User: How can a binder grip a small nonpolar patch ringed by polar side chains and a strand's backbone? The target is a SnoaL-like domain-containing protein, and the design is a 78-residue minibinder.

Target sequence: MTTDSPAQTVQRLFPLLAEGNSAEAAALFADSVSFSIPHPPGIPWVPEVHSAEDMRTFFELLQTHVQAKEFDLRQVIAEGDDVVLIGRMVSQVKKTGRDIDTAFALHATVQDGLITRYHLYEDSYAVAQAYFGD

Starting binder: SNKELIEIILAAIRELRNNGEEPTQKAILELFREKYGRDMSPEYRRRVFTLIMYVLFYFLFFGEDADADDIREYFNLD

Backbone model:
């Protein structure tokens, strides 16, 4: 057992992000990345991403705009190179002080020990309410 | 030390389960703060938050029959 499984590779990402280590988190990604996070228009922390370098930008934007409060990973489903992480997370929007409290699923793919897909599914209404808030 | 903090986290998880409570990261952190330190610096709080994450991830992958040394060795923690 000389290498991590795809699931183990993807889970290493989250402690690095919690520690603020965006460069190390981005190092887990391949040169070319498939990225998707459905979100409301005007959210400032979801850039266009095609590469590991762009992933670093994304992680840095997350640190700039949100503060993690809770991260509860509840289930990991893995088959072949694909991993789906299912859980709940709470992030405070720094601009407004309001929380994004959302269930999430993250679909990641790992090839040759590097992450090639990062597709996050979360409650975009919660994002809009926290950031733009009525 | 990381070992001491992980042992405290493991004890907190056992306490929550004995009380019939879900050992979520939030619940563990709250119990940690109440018993072991209410005036944690932001850096210390971040460290405790991260160590709880390592413990819960280890449990998710390998089950809860583990001690602090098992977790430290797997994640290469001091």
């Amino acid at each position: 057992m000389t290498t991590d499984s795809p699931a183990q590779t993807v889970q290493r990402l989250f402690p690095l992000l919690a520690e603020g280590n965006s460069a190390e988190a981005a190092a887990l990604f391949a040169d070319s990345v498939s990225f998707s996070i459905p979100h409301p228009p005007g959210i400032p922390w979801v850039p266009e991403v095609h590469s590991a370098e762009d992933m670093r930008t994304f992680f840095e934007l997350l640190q700039t705009h949100v503060q993690a409060k809770e991260f509860d990973l509840r289930q990991v489903i893995a088959e072949g190179d694909d991993v789906v992480l299912i859980g709940r997370m709470v992030s405070q929007v720094k601009k407004t002080g309001r929380d994004i409290d959302t269930a999430f699923a993250l679909h990641a793919t790992v090839q040759d020990g590097l992450i090639t897909r990062y597709h996050l599914y979360e409650d975009s209404y919660a994002v809009a309410q926290a950031y733009f808030g009525d | 030390s990381n070992k001491e903090l992980i042992e405290i986290i493991l004890a907190a998880i056992r306490e929550l389960r004995n009380n019939g409570e879900e050992p979520t990261q939030k619940a563990i952190l709250e119990l940690f703060r109440e018993k072991y330190g209410r005036d944690m610096s932001p850096e210390y709080r971040r460290r405790v938050f991260t160590l709880i994450m390592y413990v819960l991830f280890y449990f998710l992958f390998f089950g809860e029959d583990a001690d602090a040394d098992d977790i430290r060795e797997y994640f290469n923690l001091d």

Advisor: It must cover the patch while satisfying any polar groups it buries. Here the binder's third helix lies across target Phe14, Pro15 and Ala18 on a helix, and Phe71 and Leu73 on a strand. All structures and binding outcomes here are computed predictions, not laboratory measurements.

User: On binder helix 3, Met53 contacts target Phe14, Pro15, Ala18 and Phe71, while Phe62 grazes target Gln8. Is binding diminished in the M53Q/F62K variant?

Advisor: Yes, predicted binding is diminished, and no reliable pose emerges. A polar amide probably suits the nonpolar patch poorly, though either substitution could be responsible.

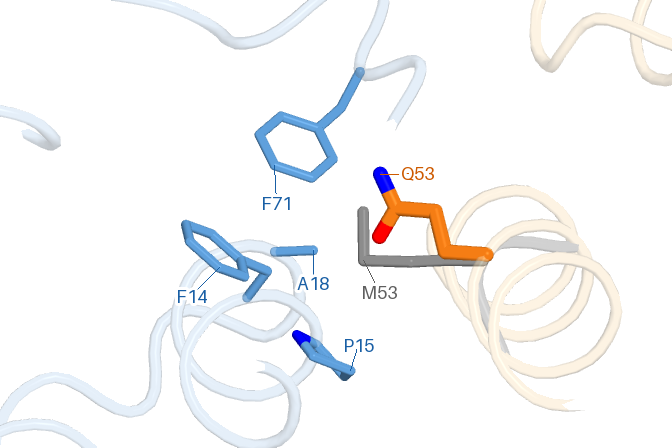
M53Q, laid onto the earlier pose, by target Phe14, Pro15, Ala18 and Phe71, with the old side chain gray, the new orange and target residues blue. Each close-up shows one of several predicted models, with close polar atoms joined by dashes; the discussion ignores those that don't recur across predictions.

User: On the same helix, Thr50 touches target Pro15 and Glu19, and Leu60 touches target Leu73 and Val76. How does T50V/L60T compare with the start?

Advisor: It is predicted to outperform it and becomes the best design so far. Val50 meets target Ala18 and Glu19, while Thr60 only brushes target Gln11. Valine may suit the patch's edge better than a hydroxyl does, but neither substitution is isolated.

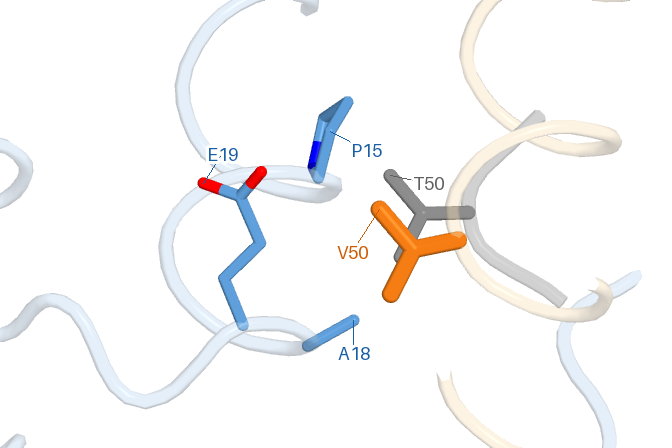
T50V beside target Pro15, Ala18 and Glu19.

User: Binder Tyr54 rests on target Pro15 and hydrogen-bonds to Glu19. Tyr74, on binder helix 4, hydrogen-bonds to target Asp4, Gln8 and Arg12. Does Y54F/Y74F compromise binding?

Advisor: Yes, severely in the prediction, which leaves the pose uncertain. Phenylalanine keeps each ring but lacks the hydroxyl, suggesting that at least one of those hydroxyls matters.

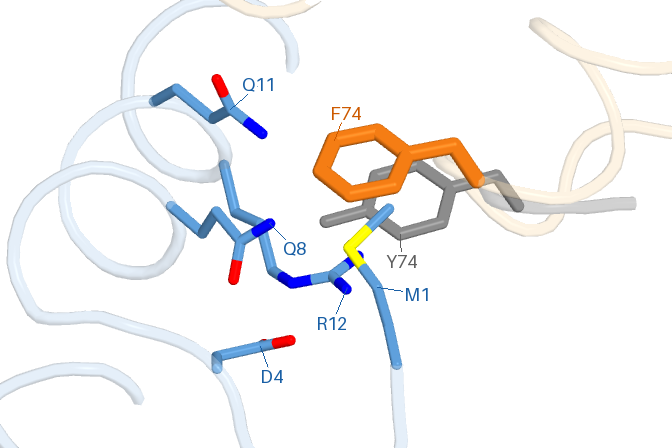
Y74F with target Met1, Asp4, Gln8, Gln11 and Arg12.

User: Arg46, on binder helix 3, hydrogen-bonds to the backbone of target Ala18. Is binding diminished with R46E?

Advisor: Yes, modelled binding is diminished. Glu46 merely skims target Gln67, and binder Tyr74 loses its hydrogen bond to target Gln8. The likely reason is that glutamate cannot donate a hydrogen bond to a backbone carbonyl as arginine can.

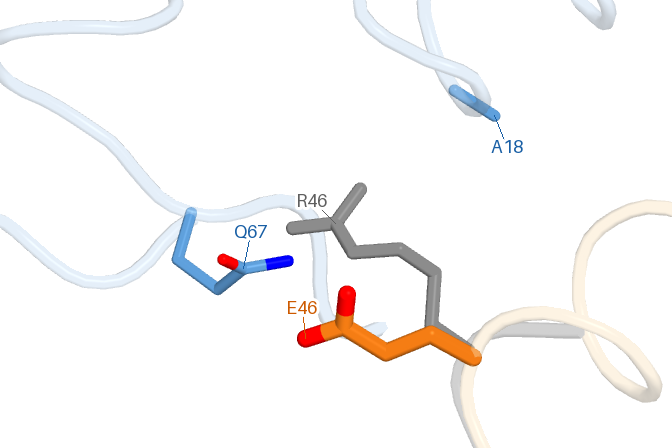
R46E with target Ala18 and Gln67.

User: Binder Val50 contacts target Ala18 and Glu19, and Phe57 sits among target Gln11, Phe14, Pro15, Phe71 and Leu73. Evaluate V50R/F57A against the best design so far.

Advisor: It probably underperforms, with no dependable placement predicted. Alanine removes a ring bridging the target's helix and strand, a plausible cause, although the bulky, charged arginine may contribute.

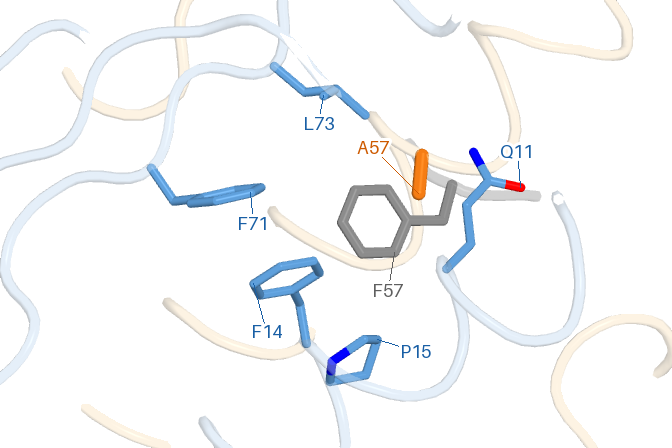
F57A among target Gln11, Phe14, Pro15, Phe71 and Leu73.

User: V50I/Y54I changes that same valine, plus the tyrosine touching target Pro15 and Glu19. Does it compromise binding?

Advisor: Yes, the predicted loss is large, and the binder finds no convincing pose. Isoleucine at 54 offers neither a flat ring for the proline nor a hydroxyl for the glutamate, which may explain it, but this pair cannot assign blame.

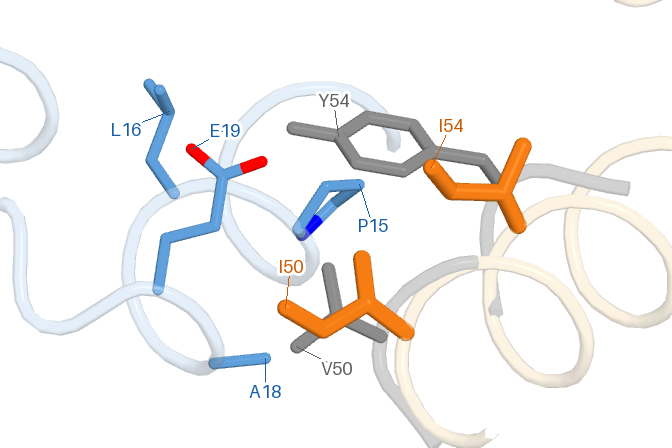
V50I/Y54I with target Pro15, Leu16, Ala18 and Glu19.

User: Phe75, on binder helix 4, scarcely reaches target Arg12. Is binding diminished with V50I/F75W, which again replaces the valine beside target Ala18 and Glu19?

Advisor: No, predicted binding is enhanced, and both substitutions carry forward. Ile50 keeps valine's contacts, while Trp75 lies against target Arg12. The larger ring may give arginine a broader surface, though the credit could be shared. This also makes Y54I the likelier problem in the previous variant.

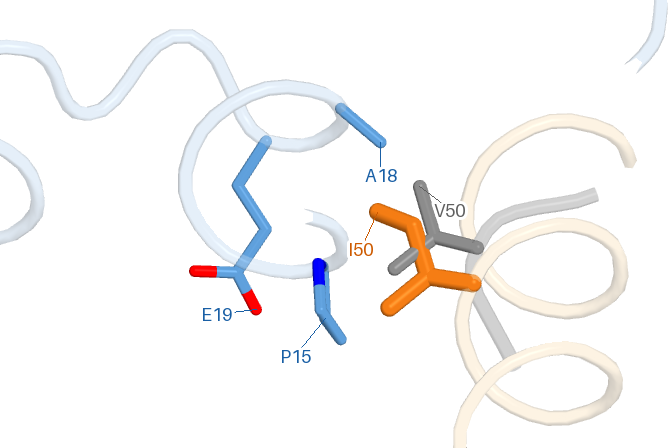
V50I beside target Pro15, Ala18 and Glu19.

User: Binder Met53 now touches target Phe14, Pro15 and Phe71. How does M53I compare with the best design so far?

Advisor: It is expected to underperform. Ile53 retains only Pro15, and binder Phe49 loses target Ala18, although binder Trp75 gains a contact with Pro15. Methionine's longer, flexible chain probably reaches the aromatic rings more easily in this arrangement.

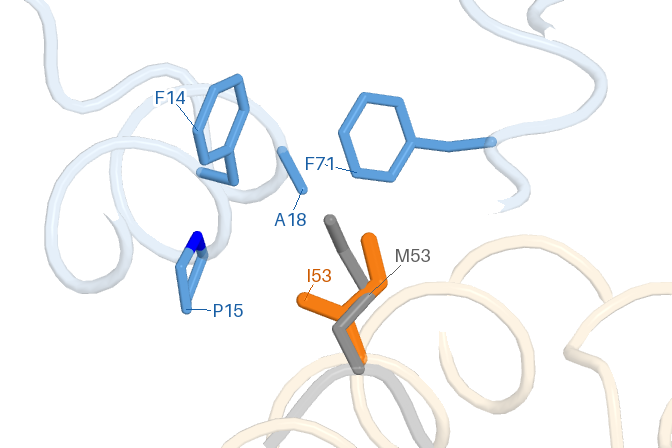
M53I with target Phe14, Pro15, Ala18 and Phe71.

User: Lys26, on binder helix 2, contacts target Glu70, while binder Tyr74 touches and hydrogen-bonds to target Gln8. Does K26R/Y74Q compromise binding?

Advisor: Yes, computed binding falls sharply, without a trustworthy pose. Arginine preserves the positive charge, so losing the tyrosine ring seems the likelier cause, but that is an inference.

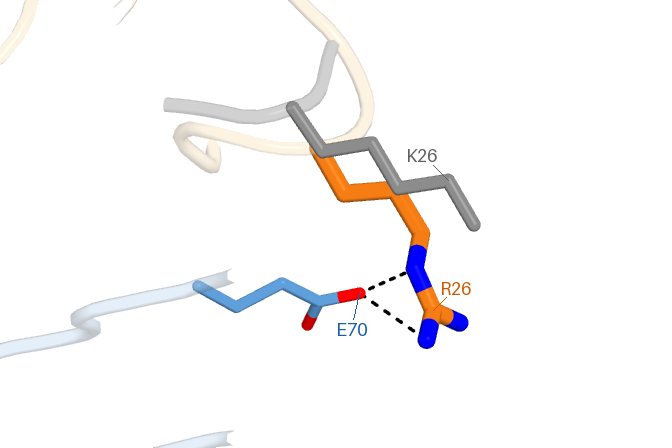
K26R beside target Glu70.

User: Binder Arg46 hydrogen-bonds to the backbone of target Ala18 and Glu19, and binder Ile50 leans on both. Is binding diminished with R46Y/I50E?

Advisor: Yes, it is predicted to be greatly diminished, and the pose is unresolved. Tyrosine may fail to replace arginine's hydrogen bonds, and Glu50 could repel target Glu19.

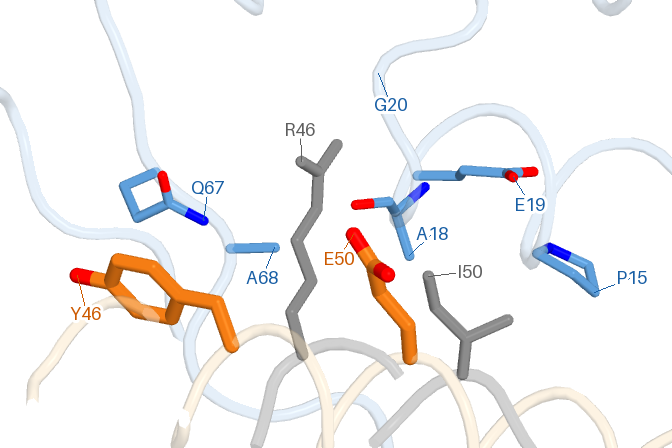
R46Y/I50E with target Pro15, Ala18, Glu19, Gly20, Gln67 and Ala68.

User: Binder Phe62 grazes target Gln8, to which binder Tyr74 hydrogen-bonds. Evaluate F62I/Y74F against the best design so far.

Advisor: It is predicted to underperform by a wide margin, with no reliable placement. The Tyr74 hydroxyl is again a suspect, though again it is not the only change.

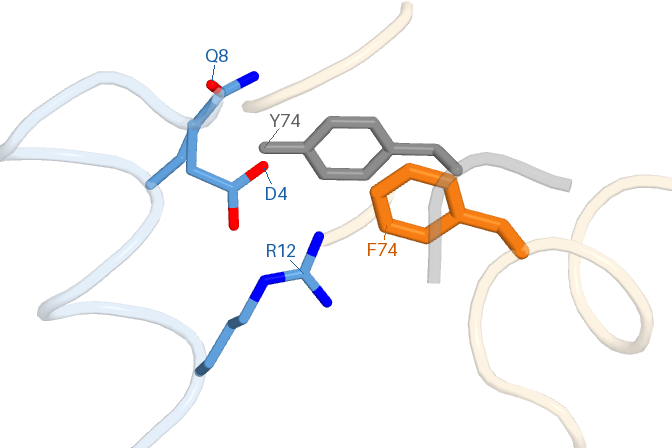
Y74F with target Asp4, Gln8 and Arg12.

User: Does F62I alone, at that glancing contact with target Gln8, compromise binding?

Advisor: Yes, it compromises predicted binding. Ile62 touches Gln8 just as lightly, so the contacts don't explain the loss. The drop is smaller than with F62I/Y74F, suggesting that Y74F adds harm of its own.

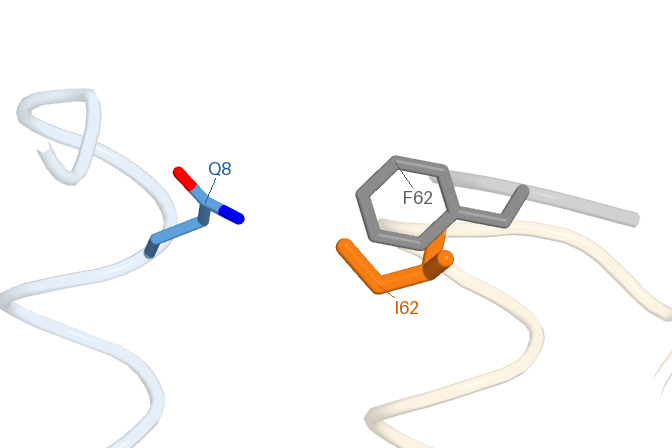
F62I beside target Gln8.

User: Binder Arg46 holds the backbone of target Ala18 and Glu19, and Met53 covers target Phe14, Pro15 and Phe71. Is binding diminished with R46F/M53R?

Advisor: Yes, modelled binding is far weaker, and no clear pose forms. Phenylalanine's side chain cannot donate those hydrogen bonds, and Arg53 would bring charge into the nonpolar patch. Either could be costly.

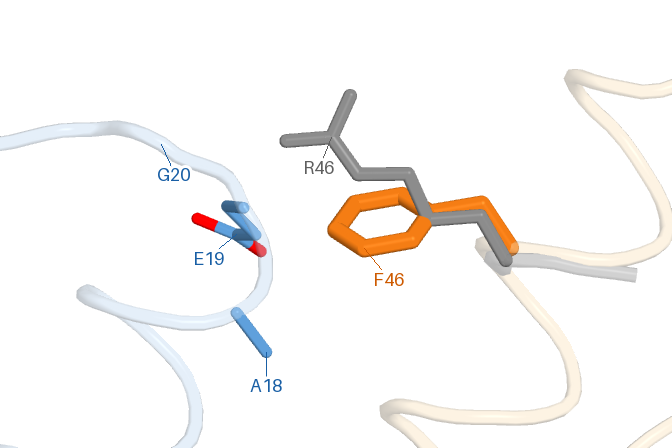
R46F, laid onto the earlier pose, with target Ala18, Glu19 and Gly20.

User: Phe61, on binder helix 3, contacts target Ala7, Gln8 and Gln11. How does F61E compare with the best design so far?

Advisor: It is predicted to outperform it substantially, and is kept. Glu61 hydrogen-bonds to target Gln11 and touches Val76. Binder Thr60 now hydrogen-bonds to the backbone of target Leu73 and contacts Leu73 and Arg74. Meanwhile, binder Arg46 loses its bond to target Ala18, and binder Phe49 leaves target Lys69. Trading the ring for a hydrogen-bond acceptor seems to let this end of the helix settle against the strand.

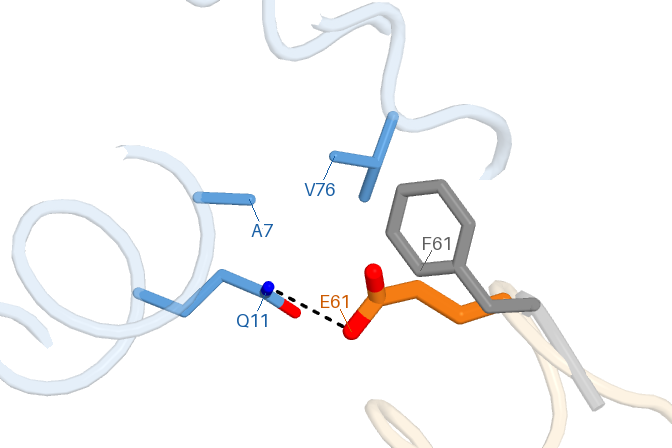
F61E, with the old binder laid onto the new pose, by target Ala7, Gln11 and Val76.

User: Binder Met53 now touches target Phe14 and Pro15, while Phe57 spans those plus target Gln11, Phe71 and Leu73. Does M53I/F57S compromise binding?

Advisor: Yes, heavily, according to the prediction. Ile53 reaches target Phe14, Pro15 and Phe71, but Ser57 keeps only Gln11. Binder Thr60 loses its backbone hydrogen bond and its contacts with target Arg74 and Gln75. New contacts from binder Gln25, Arg46 and Phe49 don't compensate. The missing ring probably matters most, though M53I was also unfavorable alone.

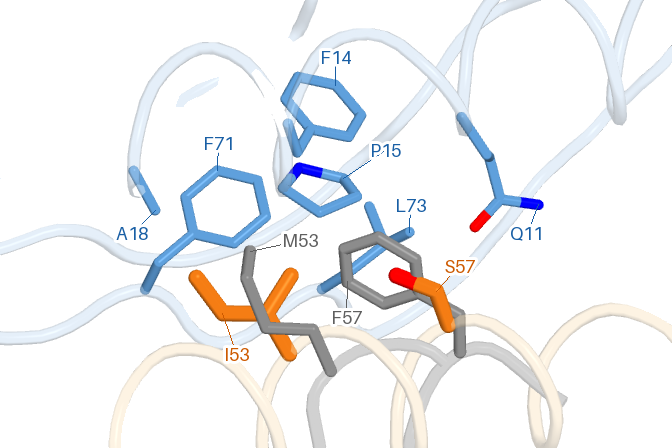
M53I/F57S among target Gln11, Phe14, Pro15, Ala18, Phe71 and Leu73.

User: Binder Glu61 hydrogen-bonds to target Gln11 and touches Val76. Is binding diminished with E61K?

Advisor: Yes, expected binding is diminished. Lys61 makes no lasting contact, and binder Thr60 no longer nestles against target Leu73 and Arg74. Like phenylalanine, lysine lacks a side-chain acceptor for Gln11, which may be why polarity alone is insufficient.

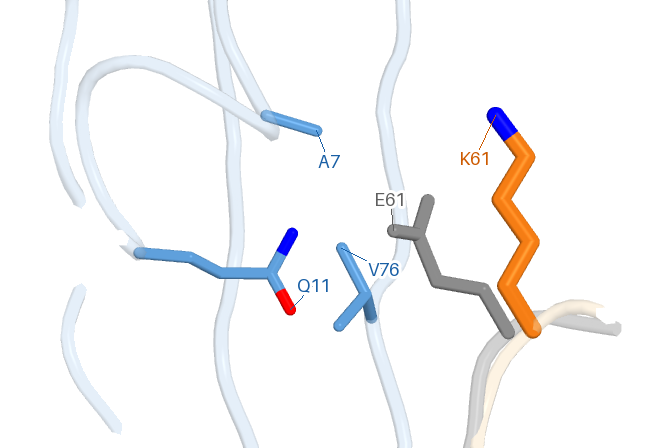
E61K with target Ala7, Gln11 and Val76.

User: Which design is best overall?

Advisor: The one carrying T50I/L60T/F61E/F75W, which has a confidently modelled interface and is predicted to bind far better than the start.

Its sequence: SNKELIEIILAAIRELRNNGEEPTQKAILELFREKYGRDMSPEYRRRVFILIMYVLFYFTEFGEDADADDIREYWNLD

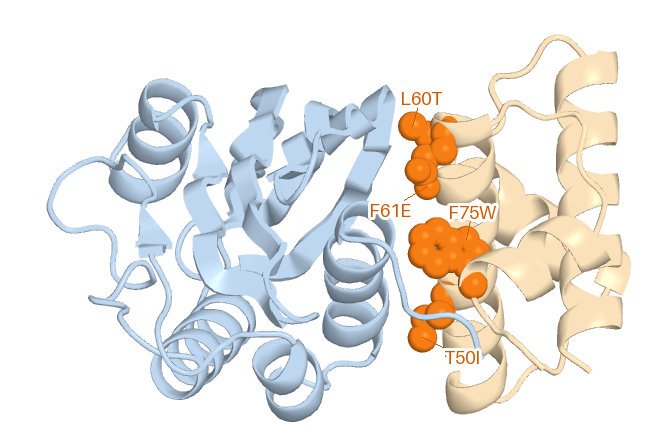
The final complex, with the target pale blue, the binder pale orange and side chains that differ from the start as orange spheres.

User: What does this target want from a binder?

Advisor: The predictions favor a nonpolar center with hydrogen bonds around it. On binder helix 3, that means aromatic Phe57 bridging the target's helix and strand, flexible Met53 over target Phe14 and Pro15, and Tyr54 against Pro15. At one end, they favor Arg46 and aliphatic Ile50 beside target Glu19. At the other, they favor Thr60 bonding to the backbone of target Leu73 and an acceptor, Glu61, for target Gln11. Helix 4 adds Tyr74 and Trp75 along target Gln8 and Arg12.

The preferences at binder positions 50, 54, 57, 60, 74 and 75 rest on paired substitutions and are less certain. The predictions disfavor polar or small residues at 53 and 57, acidic residues near target Glu19, lysine at 61, and replacing either interface tyrosine. They also favor keeping Phe62 over isoleucine, despite its minimal contact.